# Substitutions in a nanobody modelled against LURP-one-related 7

A phenylalanine carried on a loop, between a proline and a glutamine, stands out in a lysine-rich surface of the target, Protein LURP-one-related 7 from Arabidopsis thaliana. The binder is a nanobody (VHH) with three variable loops, CDR1 to CDR3. All structures and outcomes here are predictions, and none has been tested by experiment.

Target sequence: MADSETPYHPDPEDLRRIPVDLFASKKLPGLSSGDLGFADSSEHLVFILRKSSSSLKSLLDSSGVPLFSISRLHNGVWELHKGDVEKRKDLVLTVKRTSKRFSKTESEVSFAGESSENLVIKGVPFQKSCTIYSQDSIVAQTSLMYKLRQIYVGRSKFRLTIFPGSIDHSLVVAMVAIFLQG

Starting nanobody: ELQLVESGGGLVQAGGSLTVSCAASGFTFDEYAMGWSRQAPGKERELVAGITSGDSTYYADTVKGRFTISRDNAKNTLYLQMNSLKPEDTAMYYCAAESWDLYYSEWDYWGQGTQVTVSG

Folding the sequences together gives this model.
């Protein structure tokens, strides 16, 4: 049971090279009417985004268990808290718009706690364009599924690609949802 | 019940200006993405301008620099200011709204439209 002494070299799994794709849609198997779903490539729900009121939303897991509540303050800053919308717990992060020029928007994500570096989100919210940066590295990026939209008349979907890294996928989904609202 | 009612359409000379309005009721106005689409006879409906609940805007290339979308949340009214109008801008103009800000081409709600006709 003794672990062998290892010299300092990286675990191969830390060099993860496979991005994860999630597909956002209002219509997916198992999704309740009125919700927005994020599904894997096999159309299995991974996250559910549910609107509780105009300024308050829930991010749920695939079983409908609340993970986070998303709320907009009167000053335009968004807050993400652990837990249900009715029993919010610890603040996890805030998102604040830092720049808006024509249709281009830039926002800053600040994590609760003292040691995390802020993230920057850039894009064009109305066009579903969103890229999340950690310094010079891309954490996640959206893309439109134009061909699927043409095939499914009157419907559109977008893809969220989450690149390998340390940020929880549920936090990435929450950040994207906040940024695309504006 | 959510309702969108457009007004302000009419006949205008080429090079002129016109503002169309959309009165909204039955929802919290500043929580929706909104937009203007137009449909000319024999053509498909096309998105002209959009605005997110956070006031980020979008314009089609054919109207960029000439049209301005705005809204007044206190009056629950969406506006489209149209300047330097061309005969090609002749169309029925529709107001639309979407609750999720995540889909600009799949509007949940539509108004009945207001006709804009540009002569000359």
């Amino acid at each position: 049971m003794a672990d062998s002494e290892t010299p300092y070299h990286p675990d191969p799994e830390d060099l993860r090279r496979i991005p994860v794709d999630l597909f956002a849609s209002k219509k997916l198997p198992g999704l309740s009417s009125g919700d927005l779903g994020f599904a894997d490539s096999s159309e299995h729900l991974v996250f559910i985004l549910r609107k509780s009121s105009s300024s308050l939303k829930s991010l749920l897991d695939s079983s409908g268990v609340p993970l986070f509540s998303i709320s907009r303050l009167h000053n335009g800053v968004w807050e993400l808290h652990k837990g249900d919308v009715e029993k919010r717990k610890d603040l996890v992060l805030t998102v604040k718009r830092t720049s808006k020029r024509f249709s281009k928007t830039e926002s800053e994500v600040s994590f609760a706690g003292e040691s995390s570096e802020n993230l920057v989100i850039k894009g064009v919210p109305f066009q579903k364009s969103c890229t999340i940066y950690s310094q010079d590295s891309i954490v996640a990026q959206t893309s439109l599924m134009y061909k699927l939209r043409q095939i499914y008349v009157g419907r559109s979907k977008f893809r969220l690609t989450i690149f390998p890294g340390s940020i929880d996928h549920s936090l990435v989904v929450a950040m994207v949802a906040i940024f695309l609202q504006g | 019940e959510l309702q969108l009612v457009e007004s302000g359409g009419g006949l205008v000379q080429a090079g002129g200006s016109l503002t169309v309005s959309c009165a909204a009721s039955g929802f919290t106005f500043d929580e929706y993405a909104m937009g203007w689409s137009r449909q000319a006879p024999g053509k498909e409906r096309e998105l002209v301008a959009g605005i997110t609940s956070g006031d980020s805007t979008y314009y089609a290339d054919t109207v960029k620099g000439r049209f301005t979308i705005s809204r007044d949340n206190a009056k629950n009214t969406l506006y489209l200011q149209m300047n330097s109008l061309k005969p090609e801008d002749t169309a029925m103009y529709y107001c639309a709204a979407e609750s999720w800000d995540l889909y600009y081409s799949e509007w949940d709600y539509w108004g009945q439209g207001t006709q804009v006709t540009v002569s000359g």

Residues are numbered sequentially along each chain, not by an antibody scheme. Substitutions are always in the binder, and each trial is made on and compared with the baseline, the best design up to that point. The first baseline is the starting nanobody, which has no reliable modelled position on the target.

Trial 1. L102I/S105G, in CDR3, is computed to be favorable and becomes the baseline. The nanobody now takes a defined position, with I102 against the target's helical L180 and Q181, and G105 just reaching target K128. Isoleucine branches closer to the backbone than leucine, and glycine allows tighter turns, so either could help the loop settle.

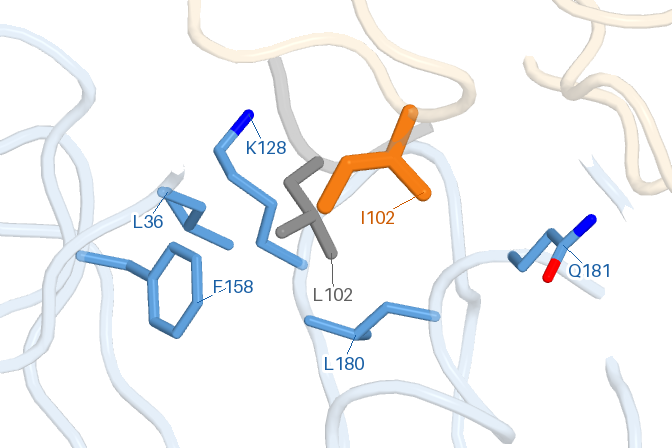
L102I is shown near target L180 and Q181, with the old side chain in gray, the new one in orange and target residues in blue. The close-ups each come from a single predicted structure, whose polar contacts are dashed; only those that persist from model to model count as bonds in the text.

Trial 2. D30Y/I51V/W107I is disfavored by the calculation and is dropped. In the baseline, binder D30 in CDR1 grazes target S54, while target F126, the loop phenylalanine, meets I51 of CDR2 lightly and W107 of CDR3 more fully. The variant cannot be placed reliably, and with all three loops changed the cause is unresolved.

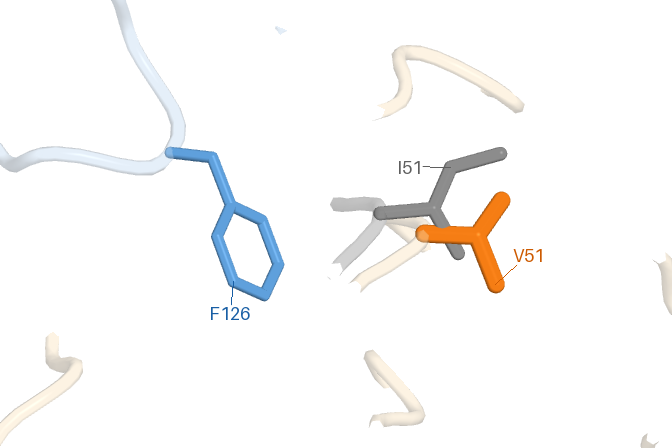
I51V is shown beside target F126.

Trial 3. With I102F/G105S the modelled interface probably deteriorates, so the baseline stands. Binder F102 gives up target Q181 but keeps L180 and reaches L36, F158 and A177, a hydrophobic group that should suit an aromatic ring. Binder S105 brushes target K128 much as glycine does. These contacts offer no clear reason for a decline.

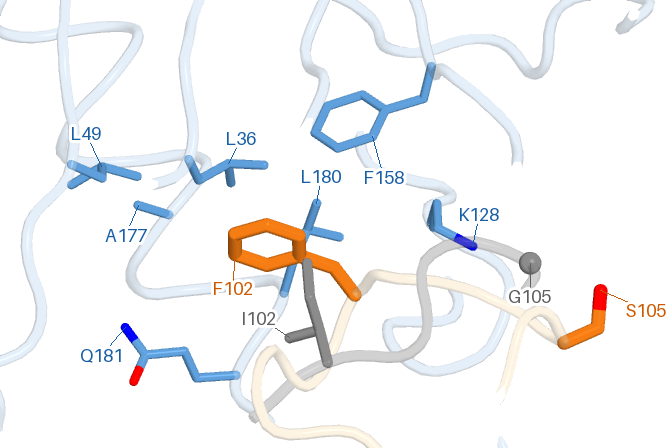
I102F/G105S is shown with target L36, K128, F158, A177 and L180.

Trial 4. Y58W/I102L/Y104F is favored by the calculation, and all three substitutions are carried forward. In CDR2, W58 lays a larger ring on the same target residues, F126 and Q127. In CDR3, L102 retains only target L180, while F104 adds target A24 to its contacts with K26, L36, K157 and F158. Broader aromatic packing at 58 or a closer fit without the hydroxyl at 104 may contribute, but neither is tested alone.

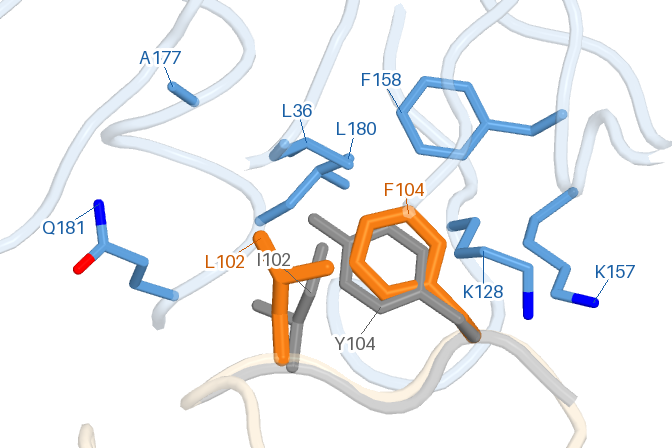
Y104F and I102L appear with target L36, K157, F158 and L180.

Trial 5. S56D, in CDR2, is computed to be unfavorable and is not kept. Serine rests on target P125, whereas aspartate forms salt bridges with target R97 and K100 and touches G182. The nanobody shifts, gaining hydrogen bonds from its E31 to target S54 and from its T57 backbone to target K100. However, binder L47 leaves target F126, and binder T52 and G54 lose their hydrogen bonds to the backbone of target Q181. The new charge pairs seem to pull CDR2 out of a better arrangement.

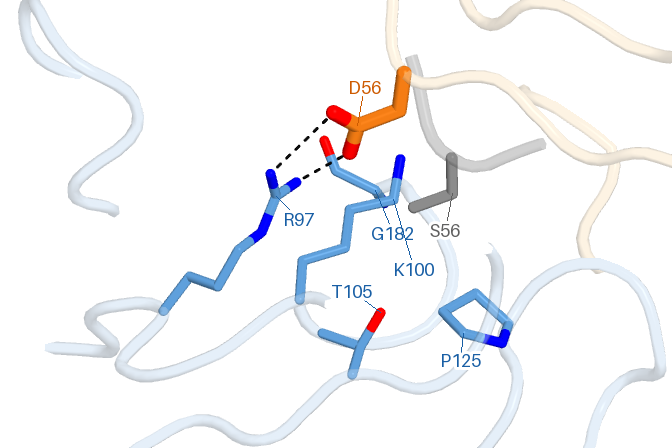
S56D is shown among target R97, K100, P125 and G182.

Trial 6. G50I is strongly disfavored by the calculation, and glycine stays. This CDR2 residue lies at the edge of target F126, and with isoleucine there the complex has no dependable geometry. A branched side chain plausibly fills space that the target's ring needs.

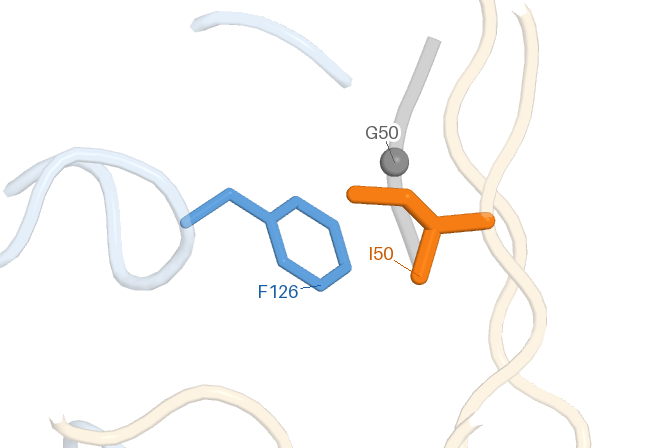
G50I is shown next to target F126.

Trial 7. The modelled interface deteriorates with S56T/L102I, which is discarded. Binder T56 keeps target P125 and adds hydrogen bonds to R97 and the G182 backbone. Binder I102 regains target Q181, and the binder's S53 backbone bonds to target R72. Against this, binder D55 and S99 lose hydrogen bonds to target K100 and K26, respectively, and W58 leaves target Q127. The losses may outweigh the additions.

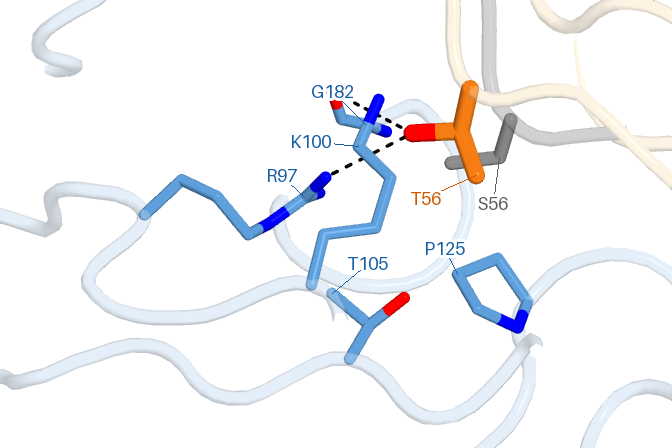
S56T appears with target R97, P125 and G182.

Trial 8. S99T/L102I is computed to be roughly neutral, leaving the baseline unchanged. In CDR3, T99 keeps the backbone hydrogen bond to target K51 but lacks serine's bond to K26. Binder I102 picks up target Q181 as binder D101 stops packing against it. Since L102I does no evident harm in this pairing, S56T is the likelier liability in trial 7.

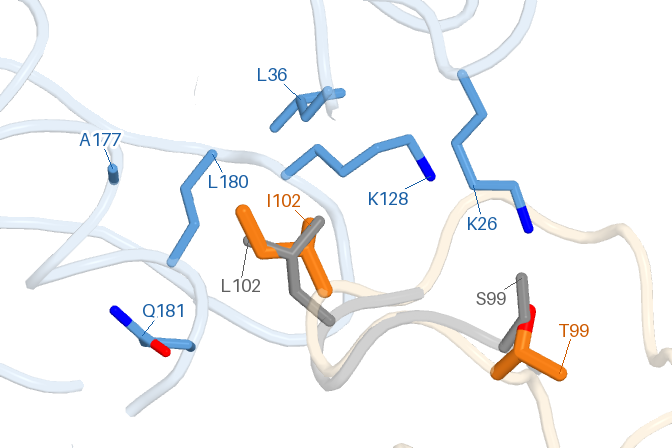
S99T/L102I is shown with target K26, L180 and Q181.

Trial 9. With L102F the modelled interface improves, giving a new baseline. Leucine touches only target L180, but phenylalanine spans L36, F158, L180 and Q181, and nearby binder F104 gains target S156. The larger ring appears to fill this hydrophobic patch more completely. The probable decline in trial 3 may therefore reflect G105S, or the different residues then at binder positions 58 and 104.

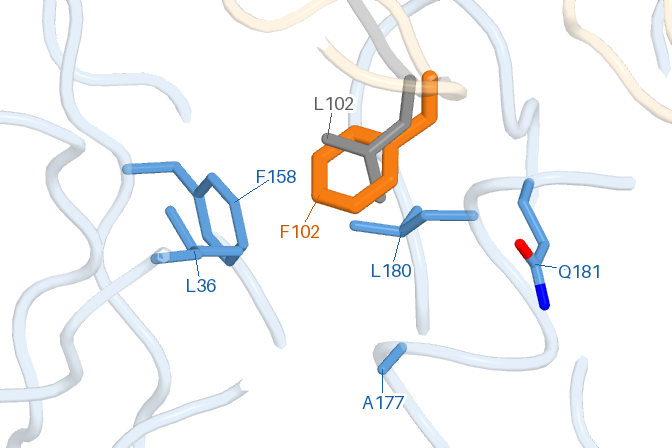
L102F is shown among target L36, F158, L180 and Q181.

Trial 10. A97K is computed to be highly unfavorable and is rejected. Binder A97, at the base of CDR3, has no lasting contact with the target, yet the lysine variant loses its defined placement. A long, charged side chain may disturb the packing that supports the loop, although the contacts cannot confirm this.

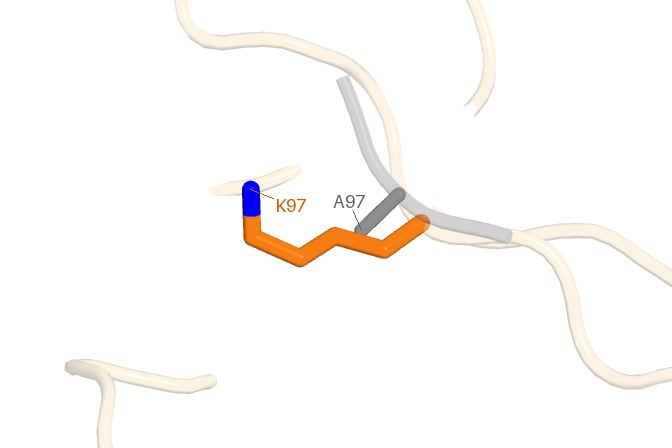
A97K is shown with no target residue close enough to be drawn.

Trial 11. F102I/G105D makes the modelled interface deteriorate sharply, and the baseline is retained. The pair removes the ring lying on target L36, F158 and L180 and puts a carboxylate where glycine skims target K128. No reliable complex results. Earlier designs with I102 are well placed, which casts more suspicion on aspartate at 105, despite the nearby positive charge.

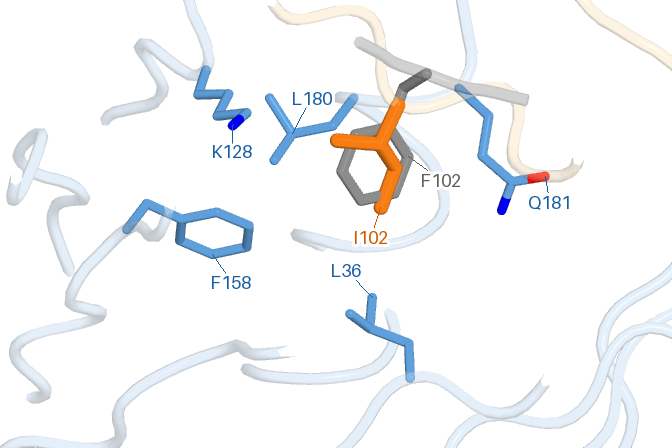
F102I appears with target L36, F158, L180 and Q181.

Trial 12. D101E, in CDR3, is slightly favored by the calculation and is adopted. Aspartate pairs with target K57 and lies against Q181. Glutamate keeps both interactions, contacts target K51 and S54, and forms a further salt bridge with K51. Its extra methylene presumably lets the charge reach both lysines, for a small gain.

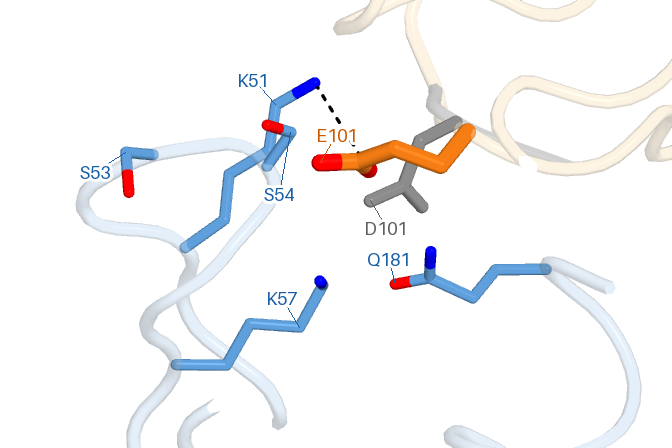
D101E is shown with target K51, S54, K57 and Q181.

Trial 13. G50Y/T52N/E106S is heavily disfavored by the calculation and is set aside. In the baseline, binder G50 borders target F126, binder T52 sits against P125 and F126 while bonding to the target's Q181 backbone, and binder E106 touches target R155. The variant has no settled position. Bulk at 50 would fit the result of trial 6, but the other substitutions could also contribute.

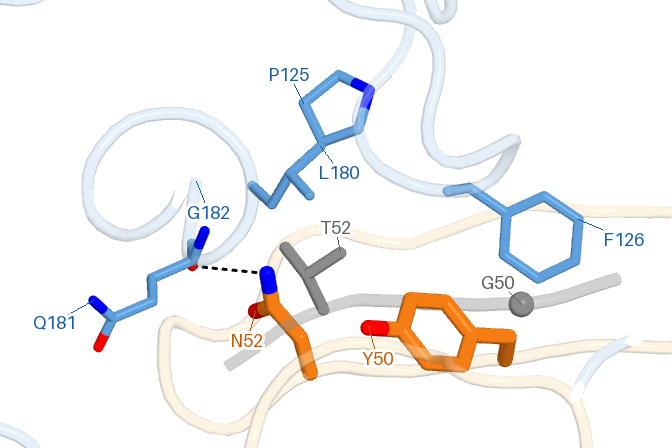
G50Y and T52N are shown near target P125, F126 and Q181.

Trial 14. E31V/F104I leaves the modelled interface about as good as before and is not carried forward. In CDR1, V31 trades a backbone hydrogen bond to target K51 for contact with S54. Binder I104 loses target A24 and F158 but gains a backbone hydrogen bond to K128. New packing joins binder K64, E98 and E101 to target F102, K26 and K57, respectively, while binder S99 loses its bond to target K26 and binder E101 parts from K51. The changes appear to cancel.

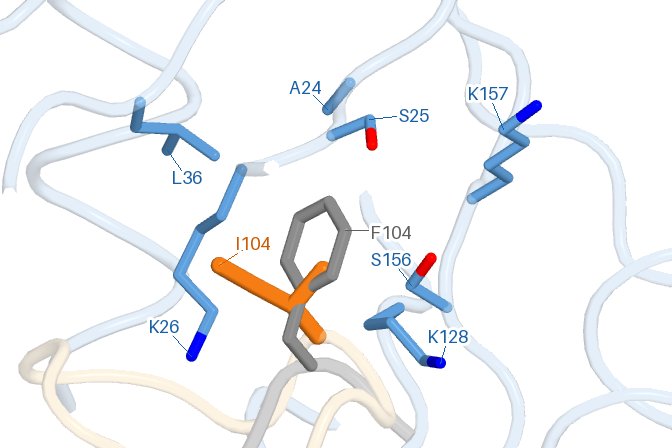
F104I appears among target A24, K26, L36, K128 and S156.

Trial 15. S56N/T62S/E101D is computed to be slightly unfavorable, so the baseline holds. Binder N56 adds hydrogen bonds to target T105 and the backbones of S103 and F126, while binder T52 slips off target P125. Framework position 62 makes no persistent contact with either side chain. Binder D101 loses target K51 and S54 but bonds to Q181. Reversing trial 12 could alone account for so small a decline.

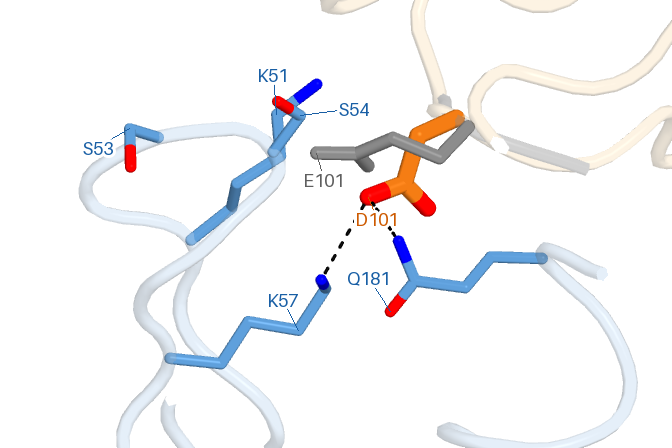
E101D is shown with target K51, S54, K57 and Q181.

Trial 16. With F27R/E101D/W107F the modelled interface improves, and all three substitutions enter the baseline. Position 27 in CDR1 has no stable target contact before or after. Binder D101 again gives up target K51 and S54, keeps the K57 salt bridge and bonds to Q181, while binder F107 meets target F126 more lightly than tryptophan does. The contacts do not explain the gain, though trial 12 suggests that it comes from F27R, W107F or both.

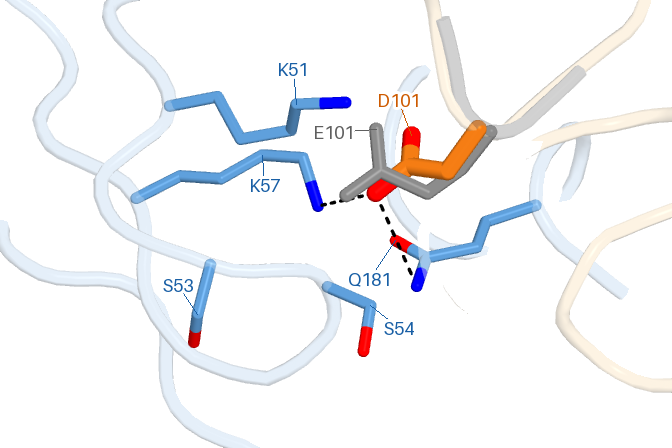
E101D appears beside target K51, K57 and Q181.

Trial 17. D55G/T62S/F107W is disfavored by the calculation and is not retained. In CDR2, G55 preserves the backbone hydrogen bond to target K100, and framework S62 remains uninvolved. Binder W107 restores fuller contact with target F126, and binder T52 gains packing against target Q181 as binder S53 loses its hydrogen bond there. That lost bond, the removal of an acid near target K100 or the return of tryptophan could each be responsible.

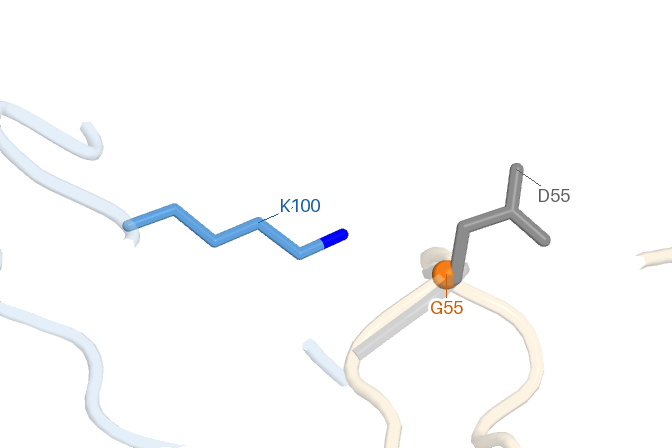
D55G is shown next to target K100.

Trial 18. A33S/T62S/F107W is computed to be unfavorable, and the baseline persists. Neither position 33 in CDR1 nor position 62 engages the target steadily, and W107 again lies against target F126. Binder G54 and W100 gain contacts with target K100 and K26, respectively, but binder S99 loses its bond to K26 and binder F102 leaves target F158. This trial and the previous one share both T62S and F107W, so the two cannot be judged separately.

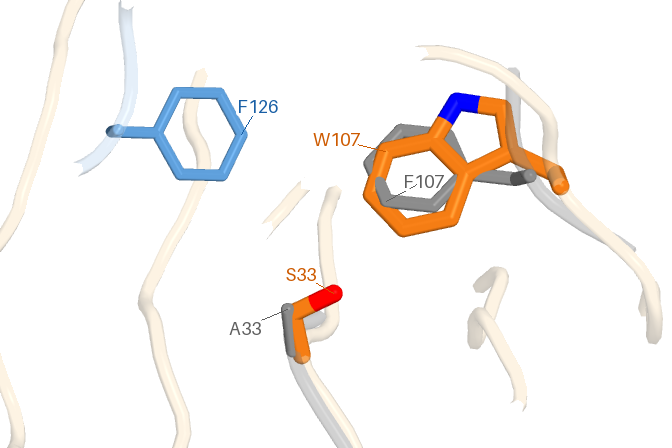
A33S and F107W are shown with target F126.

Trial 19. With G105Y the modelled interface deteriorates greatly, and glycine is kept. Glycine only skims target K128 and S156, whereas tyrosine extends to target Y146. Binder S56 and W58 gain contacts, but binder S53 and S99 lose hydrogen bonds to target Q181 and K26, and binder W100 leaves target D35. Together with the serine and aspartate variants, this suggests that CDR3 needs glycine's small size or flexibility here.

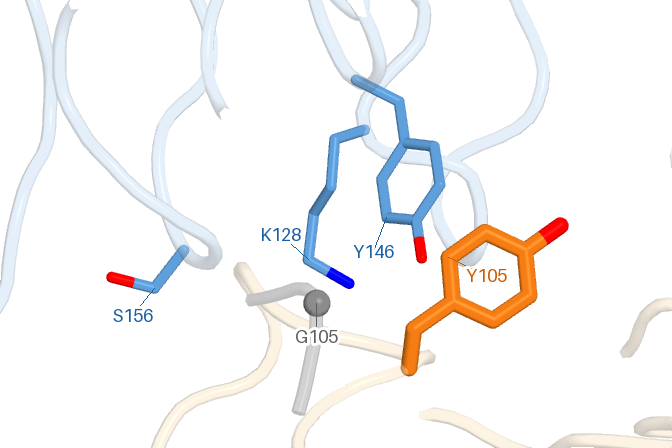
G105Y appears with target K128, Y146 and S156.

The best design overall is the baseline from trial 16, which differs from the start by F27R/Y58W/L102F/Y104F/S105G/W107F. It is computed to be far more favorable than the starting nanobody, and its interface is predicted with confidence.

Final nanobody: ELQLVESGGGLVQAGGSLTVSCAASGRTFDEYAMGWSRQAPGKERELVAGITSGDSTWYADTVKGRFTISRDNAKNTLYLQMNSLKPEDTAMYYCAAESWDFYFGEFDYWGQGTQVTVSG

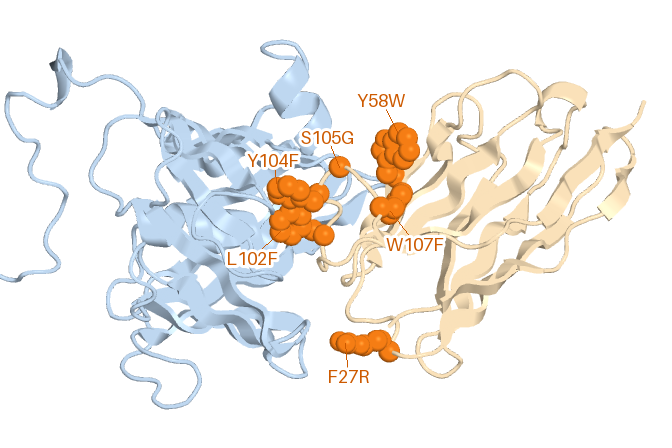
The whole final complex is shown with the target in pale blue, the binder in pale orange and side chains that differ from the start as orange spheres.

The predictions favor a binder that presents aromatic CDR3 side chains to the hydrophobic surface around target L36. Binder F102, supported by a single substitution, covers target L36, F158 and L180. Binder W100 lies along target L36, L49, K51 and K57, and binder F104 reaches from target A24 to F158, although isoleucine at 104 is tolerated alongside E31V. A second cluster forms around target F126, which is met by binder L47, T52, W58 and Y103.

Around this packing, the favored design pairs acids with the target's lysines: binder E98 and D108 with K26, and binder D101 with K57. Either acid serves at 101, with glutamate slightly ahead when compared alone. Small CDR2 residues, T52, S53 and G54, supply hydrogen bonds to target Q181.

The predictions also favor keeping glycine at binder positions 50 and 105, alanine at 97 and serine at 56. They argue against bulk at 50 or 105 and lysine at 97, even though these positions make little or no contact with the target. At 56, none of the variants that add polar contacts comes out ahead, which suggests avoiding new hydrogen bonds or salt bridges that come at the expense of the existing fit.